Nanobody variants against a DUF1488 domain-containing protein

The starting design is a 125-residue nanobody modelled against a DUF1488 domain-containing protein from Burkholderiaceae. Every structure and every effect on binding described here is a computed prediction rather than a measurement.

Target sequence: MADTIEGIWVVHLDGHEAVKFGIKVDSVHHFCVVSKKVLHELSPSGGHKSDLVQEFEQHRELIYEKAAAAIRGGLRGEPLQLNAEVFAS

Starting nanobody: QVQLVESGGGLVQAGGSLRLSCAASGSISFIAYTGWYRQAPGKQRELVAAITSSGYTDYADSVKGRFTISRGNAKNTVYLQMNSLSVEDTAVYYCAARVITPLSDGRGYRVKDYWGQGTQVTVSS

Residues are numbered sequentially along each chain, without an antibody numbering scheme. In the binder's CDR1, F30 rests against target L42, F87 and A88, A32 against target L42, and Y33 against the target loop at S43 and P44. In CDR2, A50 and T52 meet target P44 and H59 respectively, while S54 and Y56 hydrogen-bond to the helix carrying target Q58. CDR3 lies across target E41, A84, E85 and A88.

Each variant makes one substitution in the parent sequence, meaning the best binder design up to that point.

1. Would the variant with S to I at position 54 bind the target more weakly than the parent sequence, or more strongly? More weakly, the prediction says. Binder S54 hydrogen-bonds to target H59 and the backbone of Q58, and leans on target L62. Isoleucine has no hydroxyl and adds branched bulk, either of which could disturb that fit. The variant cannot be placed reliably on the target, and serine stays.

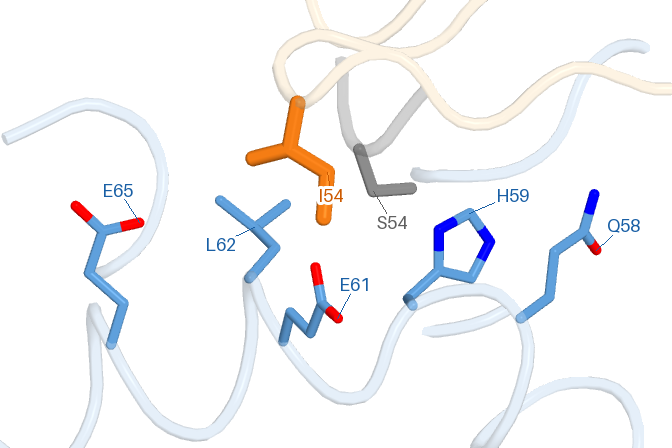
S to I at position 54, with the old side chain in gray, the new one in orange and target residues, including Q58, H59 and L62, in blue. Throughout, dashed lines are the polar contacts of just the one model drawn; only those that persist from model to model count as bonds in the text.

2. If we swap Y to I at position 33, does the binder hold onto the target any differently? Yes, its predicted hold weakens. Binder Y33 lies against target S43 and P44, and aromatic rings often pair well with proline. The shorter isoleucine probably cannot cover the same surface, though its contacts are too uncertain to read.

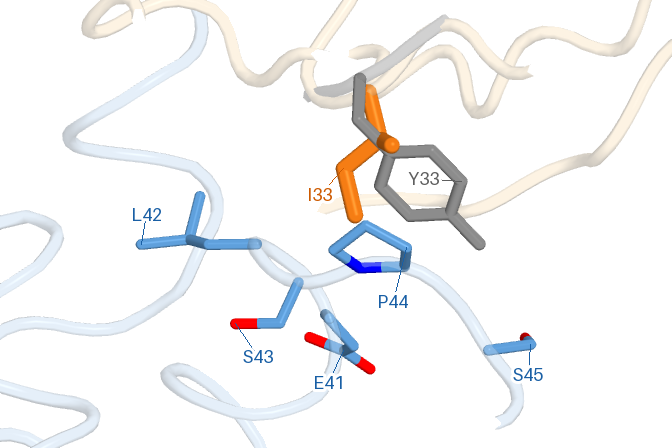
Y to I at position 33, laid onto the parent's pose beside target S43, P44 and S45.

3. What does S to R at position 54 mean for binding? Reduced binding is expected, and no dependable complex emerges. Arginine can donate hydrogen bonds, but its long side chain is unlikely to reproduce serine's close links to target Q58 and H59. Together with isoleucine, it suggests that this site needs something both small and polar.

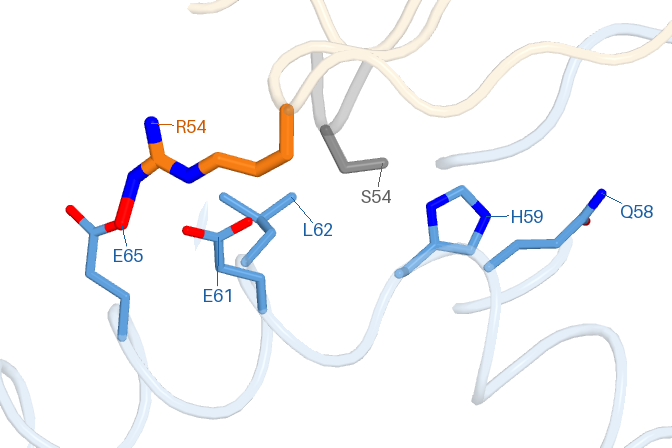
S to R at position 54, near target Q58, H59, E61, L62 and E65.

4. What is the expected affinity change for F to M at position 30? A decrease. Binder F30 occupies a hydrophobic patch formed by target L42, F87 and A88. Methionine is also hydrophobic, yet the variant finds no convincing position on the target, so the flat, rigid shape of the ring may matter.

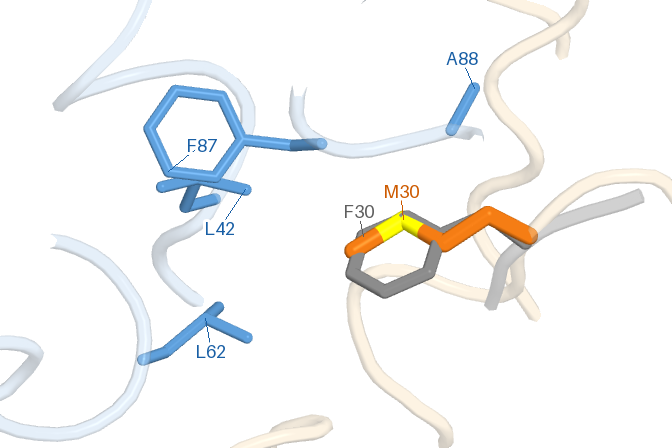
F to M at position 30, among target L42, L62, F87 and A88.

5. Would F to S at position 30 make binding weaker or stronger? Weaker, as modelled. Serine is small and polar, with little surface to offer target L42, F87 and A88. Its placement is uncertain, but the likely cost is a hydrophobic patch left uncovered. The starting design remains the parent sequence.

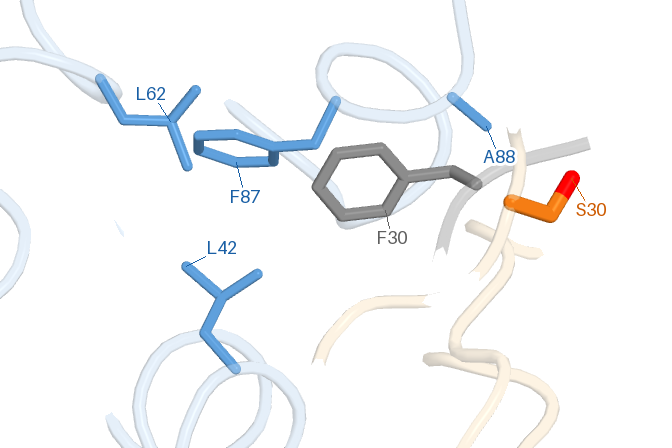
F to S at position 30, laid onto the parent's pose with target L42, L62, F87 and A88.

6. With P to R at position 102, does the binder hold on any differently? Yes, it is predicted to hold on better. This CDR3 proline rests on target A88, whereas arginine hydrogen-bonds to target S89 and the backbone of E85. Elsewhere, binder Y33 gains contact with target L42 and binder T52 with target S43, while binder Y109 loses its hydrogen bond to target K37. A positive charge near acidic E85 may help, as may release from proline's backbone constraint. R102 joins the parent sequence.

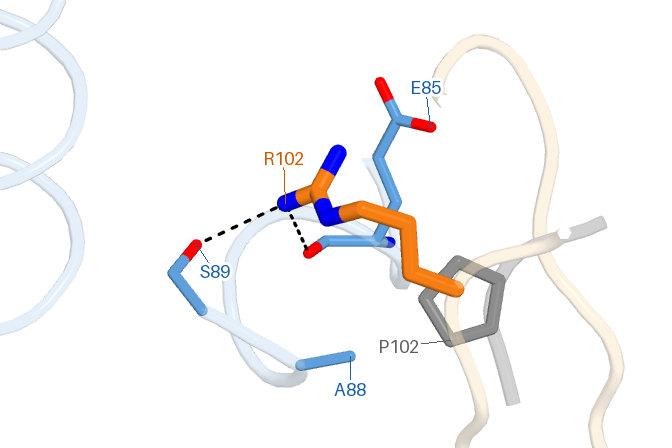
P to R at position 102, beside target E85, A88 and S89.

7. What is the binding consequence of G to Q at position 106? Predicted binding is essentially unaltered. G106, in the binder's CDR3, only grazes target E85, and glutamine makes no lasting contact with the target. Little is gained or lost at the interface, and the parent sequence keeps glycine.

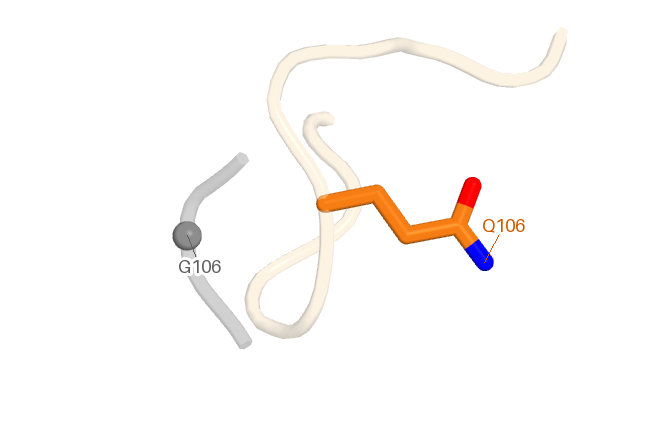
G to Q at position 106, with the old binder laid onto the new pose and no target residue close enough to draw.

8. What affinity change is expected from G to K at position 106? None to speak of. Lysine could in principle pair with target E85, which glycine brushes, but it settles on no target residue. Binder R98 also loses its contact with target E41, at no evident net cost. The substitution is not carried forward.

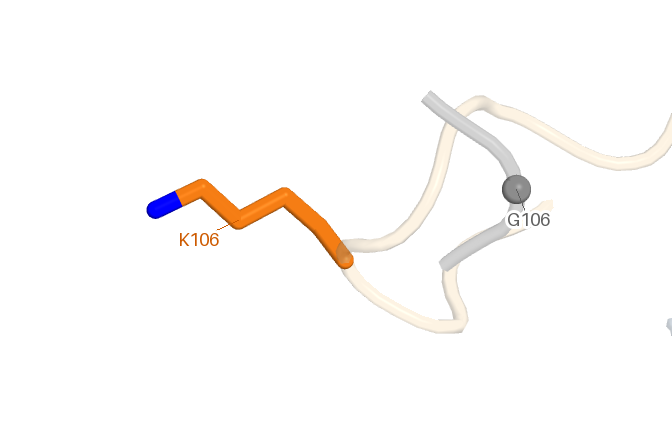
G to K at position 106, with the old binder laid onto the new pose and no target residue within drawing range.

9. Would the variant with R to Q at position 98 bind more weakly or more strongly? Far more weakly, by prediction. R98, in the binder's CDR3, lies against target E41. Glutamine is shorter and neutral, so it plausibly gives up both reach and attraction to that acidic residue. No trustworthy arrangement is found for the variant, and arginine stays.

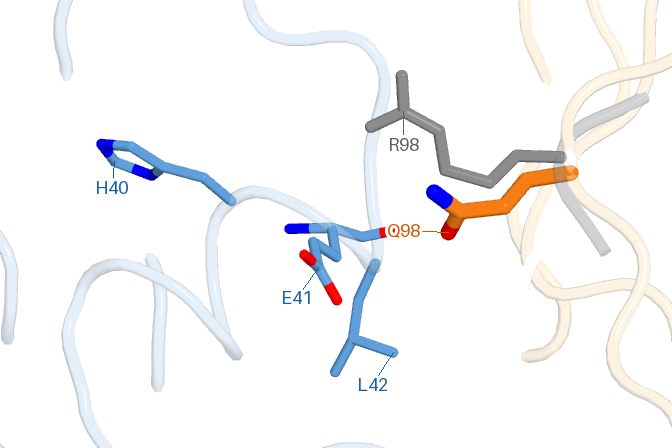
R to Q at position 98, laid onto the parent's pose near target H40, E41 and L42.

10. If we swap F to I at position 30, does the binder's hold change? Yes, it loses much of its modelled hold. In the current parent sequence, F30 sits against target L62, F87 and A88. Isoleucine branches close to the backbone and probably cannot span this patch as the ring does, although the variant's own contacts remain unresolved.

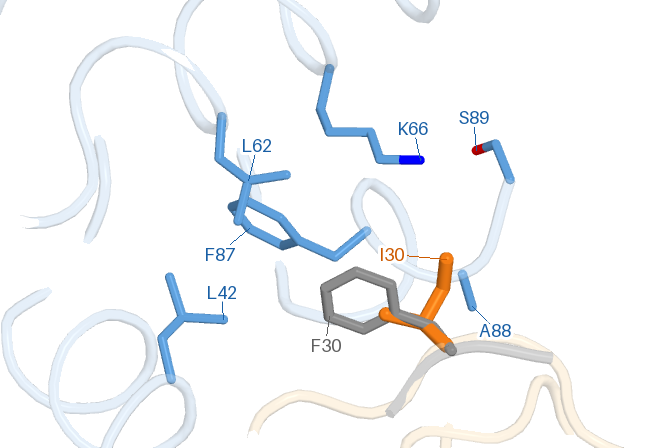
F to I at position 30, laid onto the parent's pose with target L62, F87 and A88.

11. What does T to N at position 101 do to binding? It enhances predicted binding. Both residues merely skim target A88 from CDR3, so the direct contacts do not explain the gain. Binder S29 now meets target A88 and binder T52 leaves target S43, which may reflect a small resettling of the loops. N101 is carried forward alongside R102.

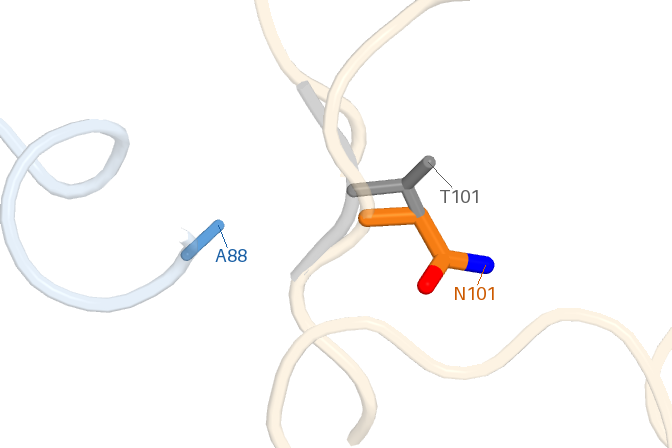
T to N at position 101, beside target A88.

12. What is the expected affinity change for A to V at position 32? A large decrease. The methyl group of binder A32 sits against target L42. Valine is more hydrophobic but also wider, and the variant has no reliable fit to the target. The likely reading is that this spot has no room for two more methyl groups, and alanine is kept.

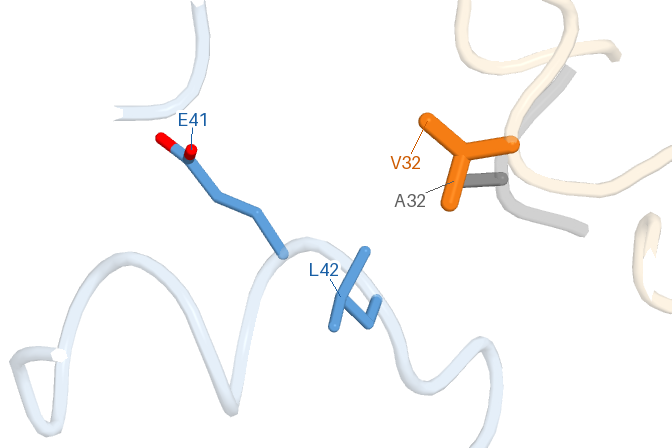
A to V at position 32, next to target E41 and L42.

13. Would G to Q at position 106 weaken or strengthen binding in the current parent sequence? It is predicted to strengthen it greatly. Neither residue keeps up a contact with the target, and the changes appear elsewhere. Binder Y33 leaves target L42 and hydrogen-bonds to both the side chain and backbone of target S45, while the binder's framework residue Y37 also bonds to that backbone. Glutamine may act indirectly, by restricting the shape of CDR3. The same substitution is neutral in variant 7, which lacks N101, so its effect appears to depend on that residue. Q106 joins the parent sequence.

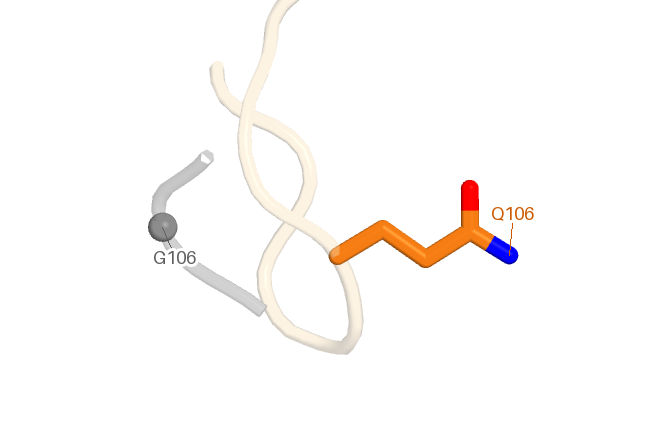
G to Q at position 106, with the old binder laid onto the new pose and the target too distant to draw.

14. With V to I at position 99, does the binder hold on any differently? Not really; the computed hold is about the same. Neither side chain engages the target steadily from this CDR3 position, and the extra carbon seems to be tolerated without adding anything. Valine stays.

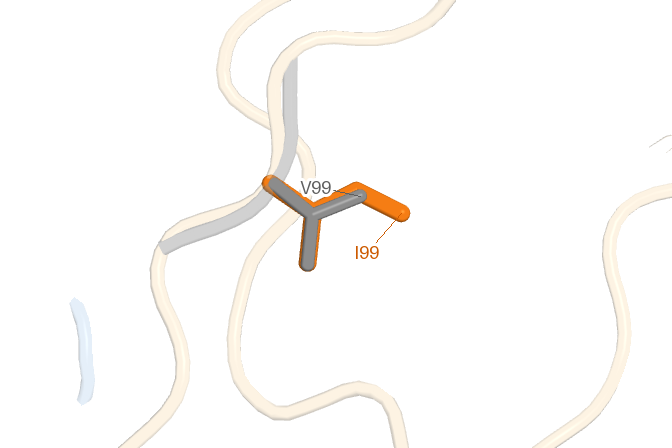
V to I at position 99, with no target residue near enough to show.

15. What is the binding consequence of Y to F at position 56? Sharply reduced binding is predicted. The CDR2 ring still rests on target Q58, but without the hydroxyl it cannot hydrogen-bond to it. Binder Y33 and Y37 also lose their bonds to target S45, suggesting that this one hydroxyl helps position the wider interface. Tyrosine is retained.

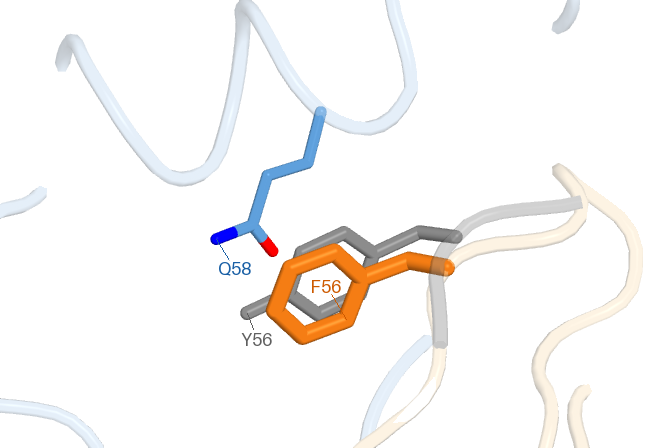
Y to F at position 56, against target Q58.

16. What affinity change is expected from R to K at position 102? Hardly any. In this parent sequence, R102 lies against target A88 and hydrogen-bonds to its backbone, whereas lysine only brushes it. That bond therefore seems dispensable, perhaps because lysine keeps the positive charge and flexibility. The parent sequence is unchanged.

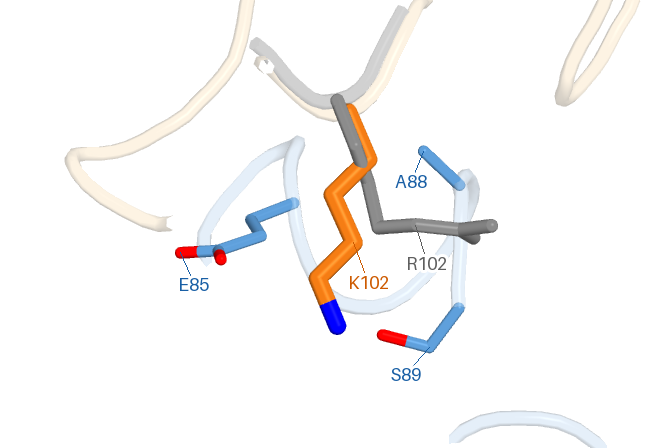
R to K at position 102, near target E85, A88 and S89.

17. Would F to L at position 30 make binding weaker or stronger? Much weaker, according to the prediction. Leucine is a common stand-in for phenylalanine, but here no credible complex replaces the ring's contacts with target L62, F87 and A88. With methionine, serine and isoleucine also falling short, the patch appears to call for aromatic shape as well as hydrophobicity. F30 stays.

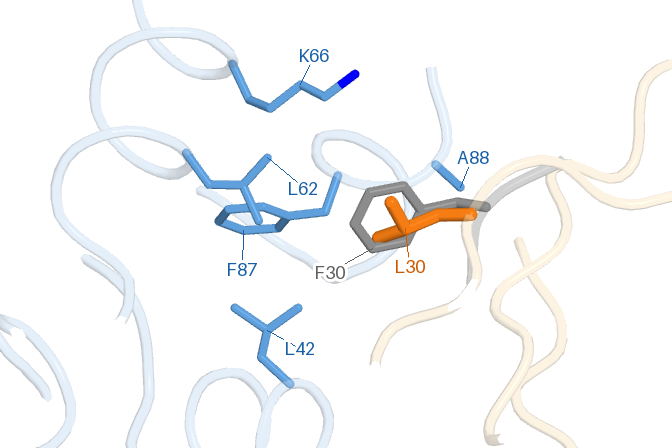
F to L at position 30, among target L42, L62, K66, F87 and A88.

18. If we swap S to Y at position 29, does the binder hold on any differently? Yes, its expected hold drops steeply. S29, in the binder's CDR1, sits against target A88. A bulky tyrosine may crowd that spot and dislodge its neighbour F30, though the variant's placement is too doubtful to confirm this. Serine is kept.

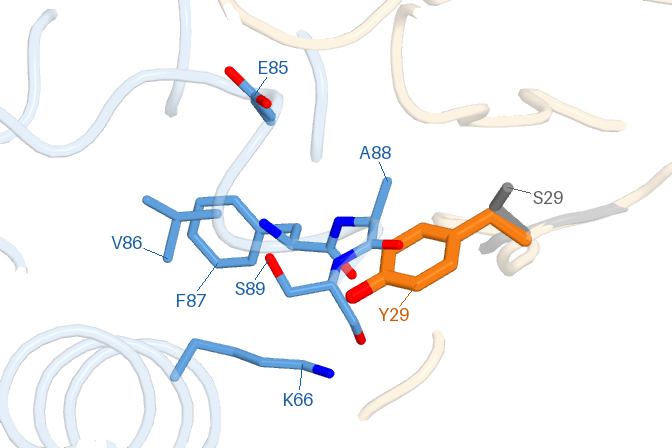
S to Y at position 29, laid onto the parent's pose near target K66, F87, A88 and S89.

19. What does R to P at position 102 mean for binding? Greatly reduced binding, as computed. Proline loses the hydrogen bond to target A88 and scarcely reaches that residue. Binder Y33 loses its bond to the side chain of target S45, binder Y37 its bond to the S45 backbone, and binder L47 its contact with target G46. Lysine touches A88 just as lightly without penalty, so the cause is probably proline's rigidity or lack of charge. Arginine stays.

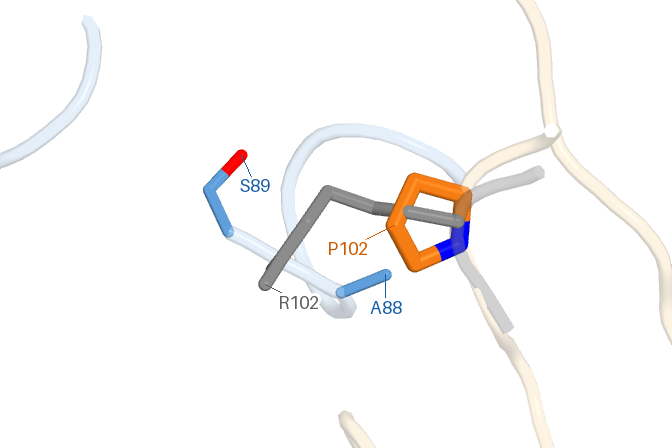
R to P at position 102, beside target A88 and S89.

The best design overall is variant 13, which combines P to R at position 102, T to N at position 101 and G to Q at position 106. It is predicted to bind far better than the starting design, and its interface is modelled with confidence.

Final nanobody: QVQLVESGGGLVQAGGSLRLSCAASGSISFIAYTGWYRQAPGKQRELVAAITSSGYTDYADSVKGRFTISRGNAKNTVYLQMNSLSVEDTAVYYCAARVINRLSDQRGYRVKDYWGQGTQVTVSS

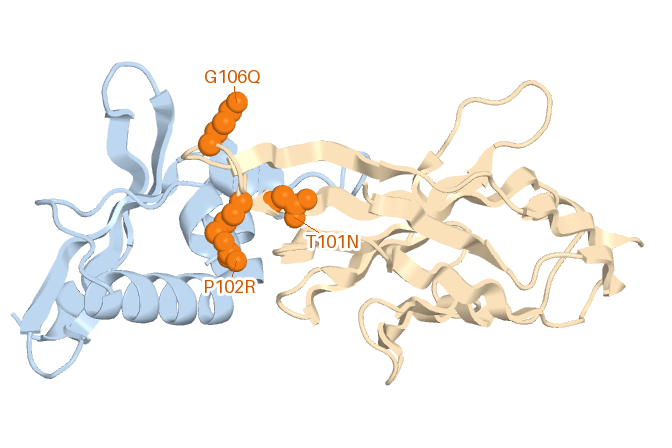
The whole final complex, with the target in pale blue, the binder in pale orange and the side chains that differ from the start as orange spheres.

What does this target want from a binder? Against its helices, the predictions favor phenylalanine at binder position 30 for target L62, F87 and A88, flanked by small residues at 29 and 32. They favor a small polar serine at 54 for target Q58 and H59, and a tyrosine at 56 whose hydroxyl reaches target Q58. They also favor arginine at 98, which in the final design lies on target E41 and hydrogen-bonds to target S45 and the backbones of H40, E41 and S43.

Along the target's loop, the best model has binder Y33 and Y37 bonding to target S45, and binder D58, Y59 and D61 bonding to target H48, although of these only Y33 is tested by substitution. In CDR3, the predictions favor arginine or lysine at 102, together with N101 and Q106, which seem to help indirectly. They disfavor added bulk at binder positions 29, 32 and 54, loss of the ring at 30 or 33, loss of the hydroxyl at 56, glutamine at 98 and proline at 102.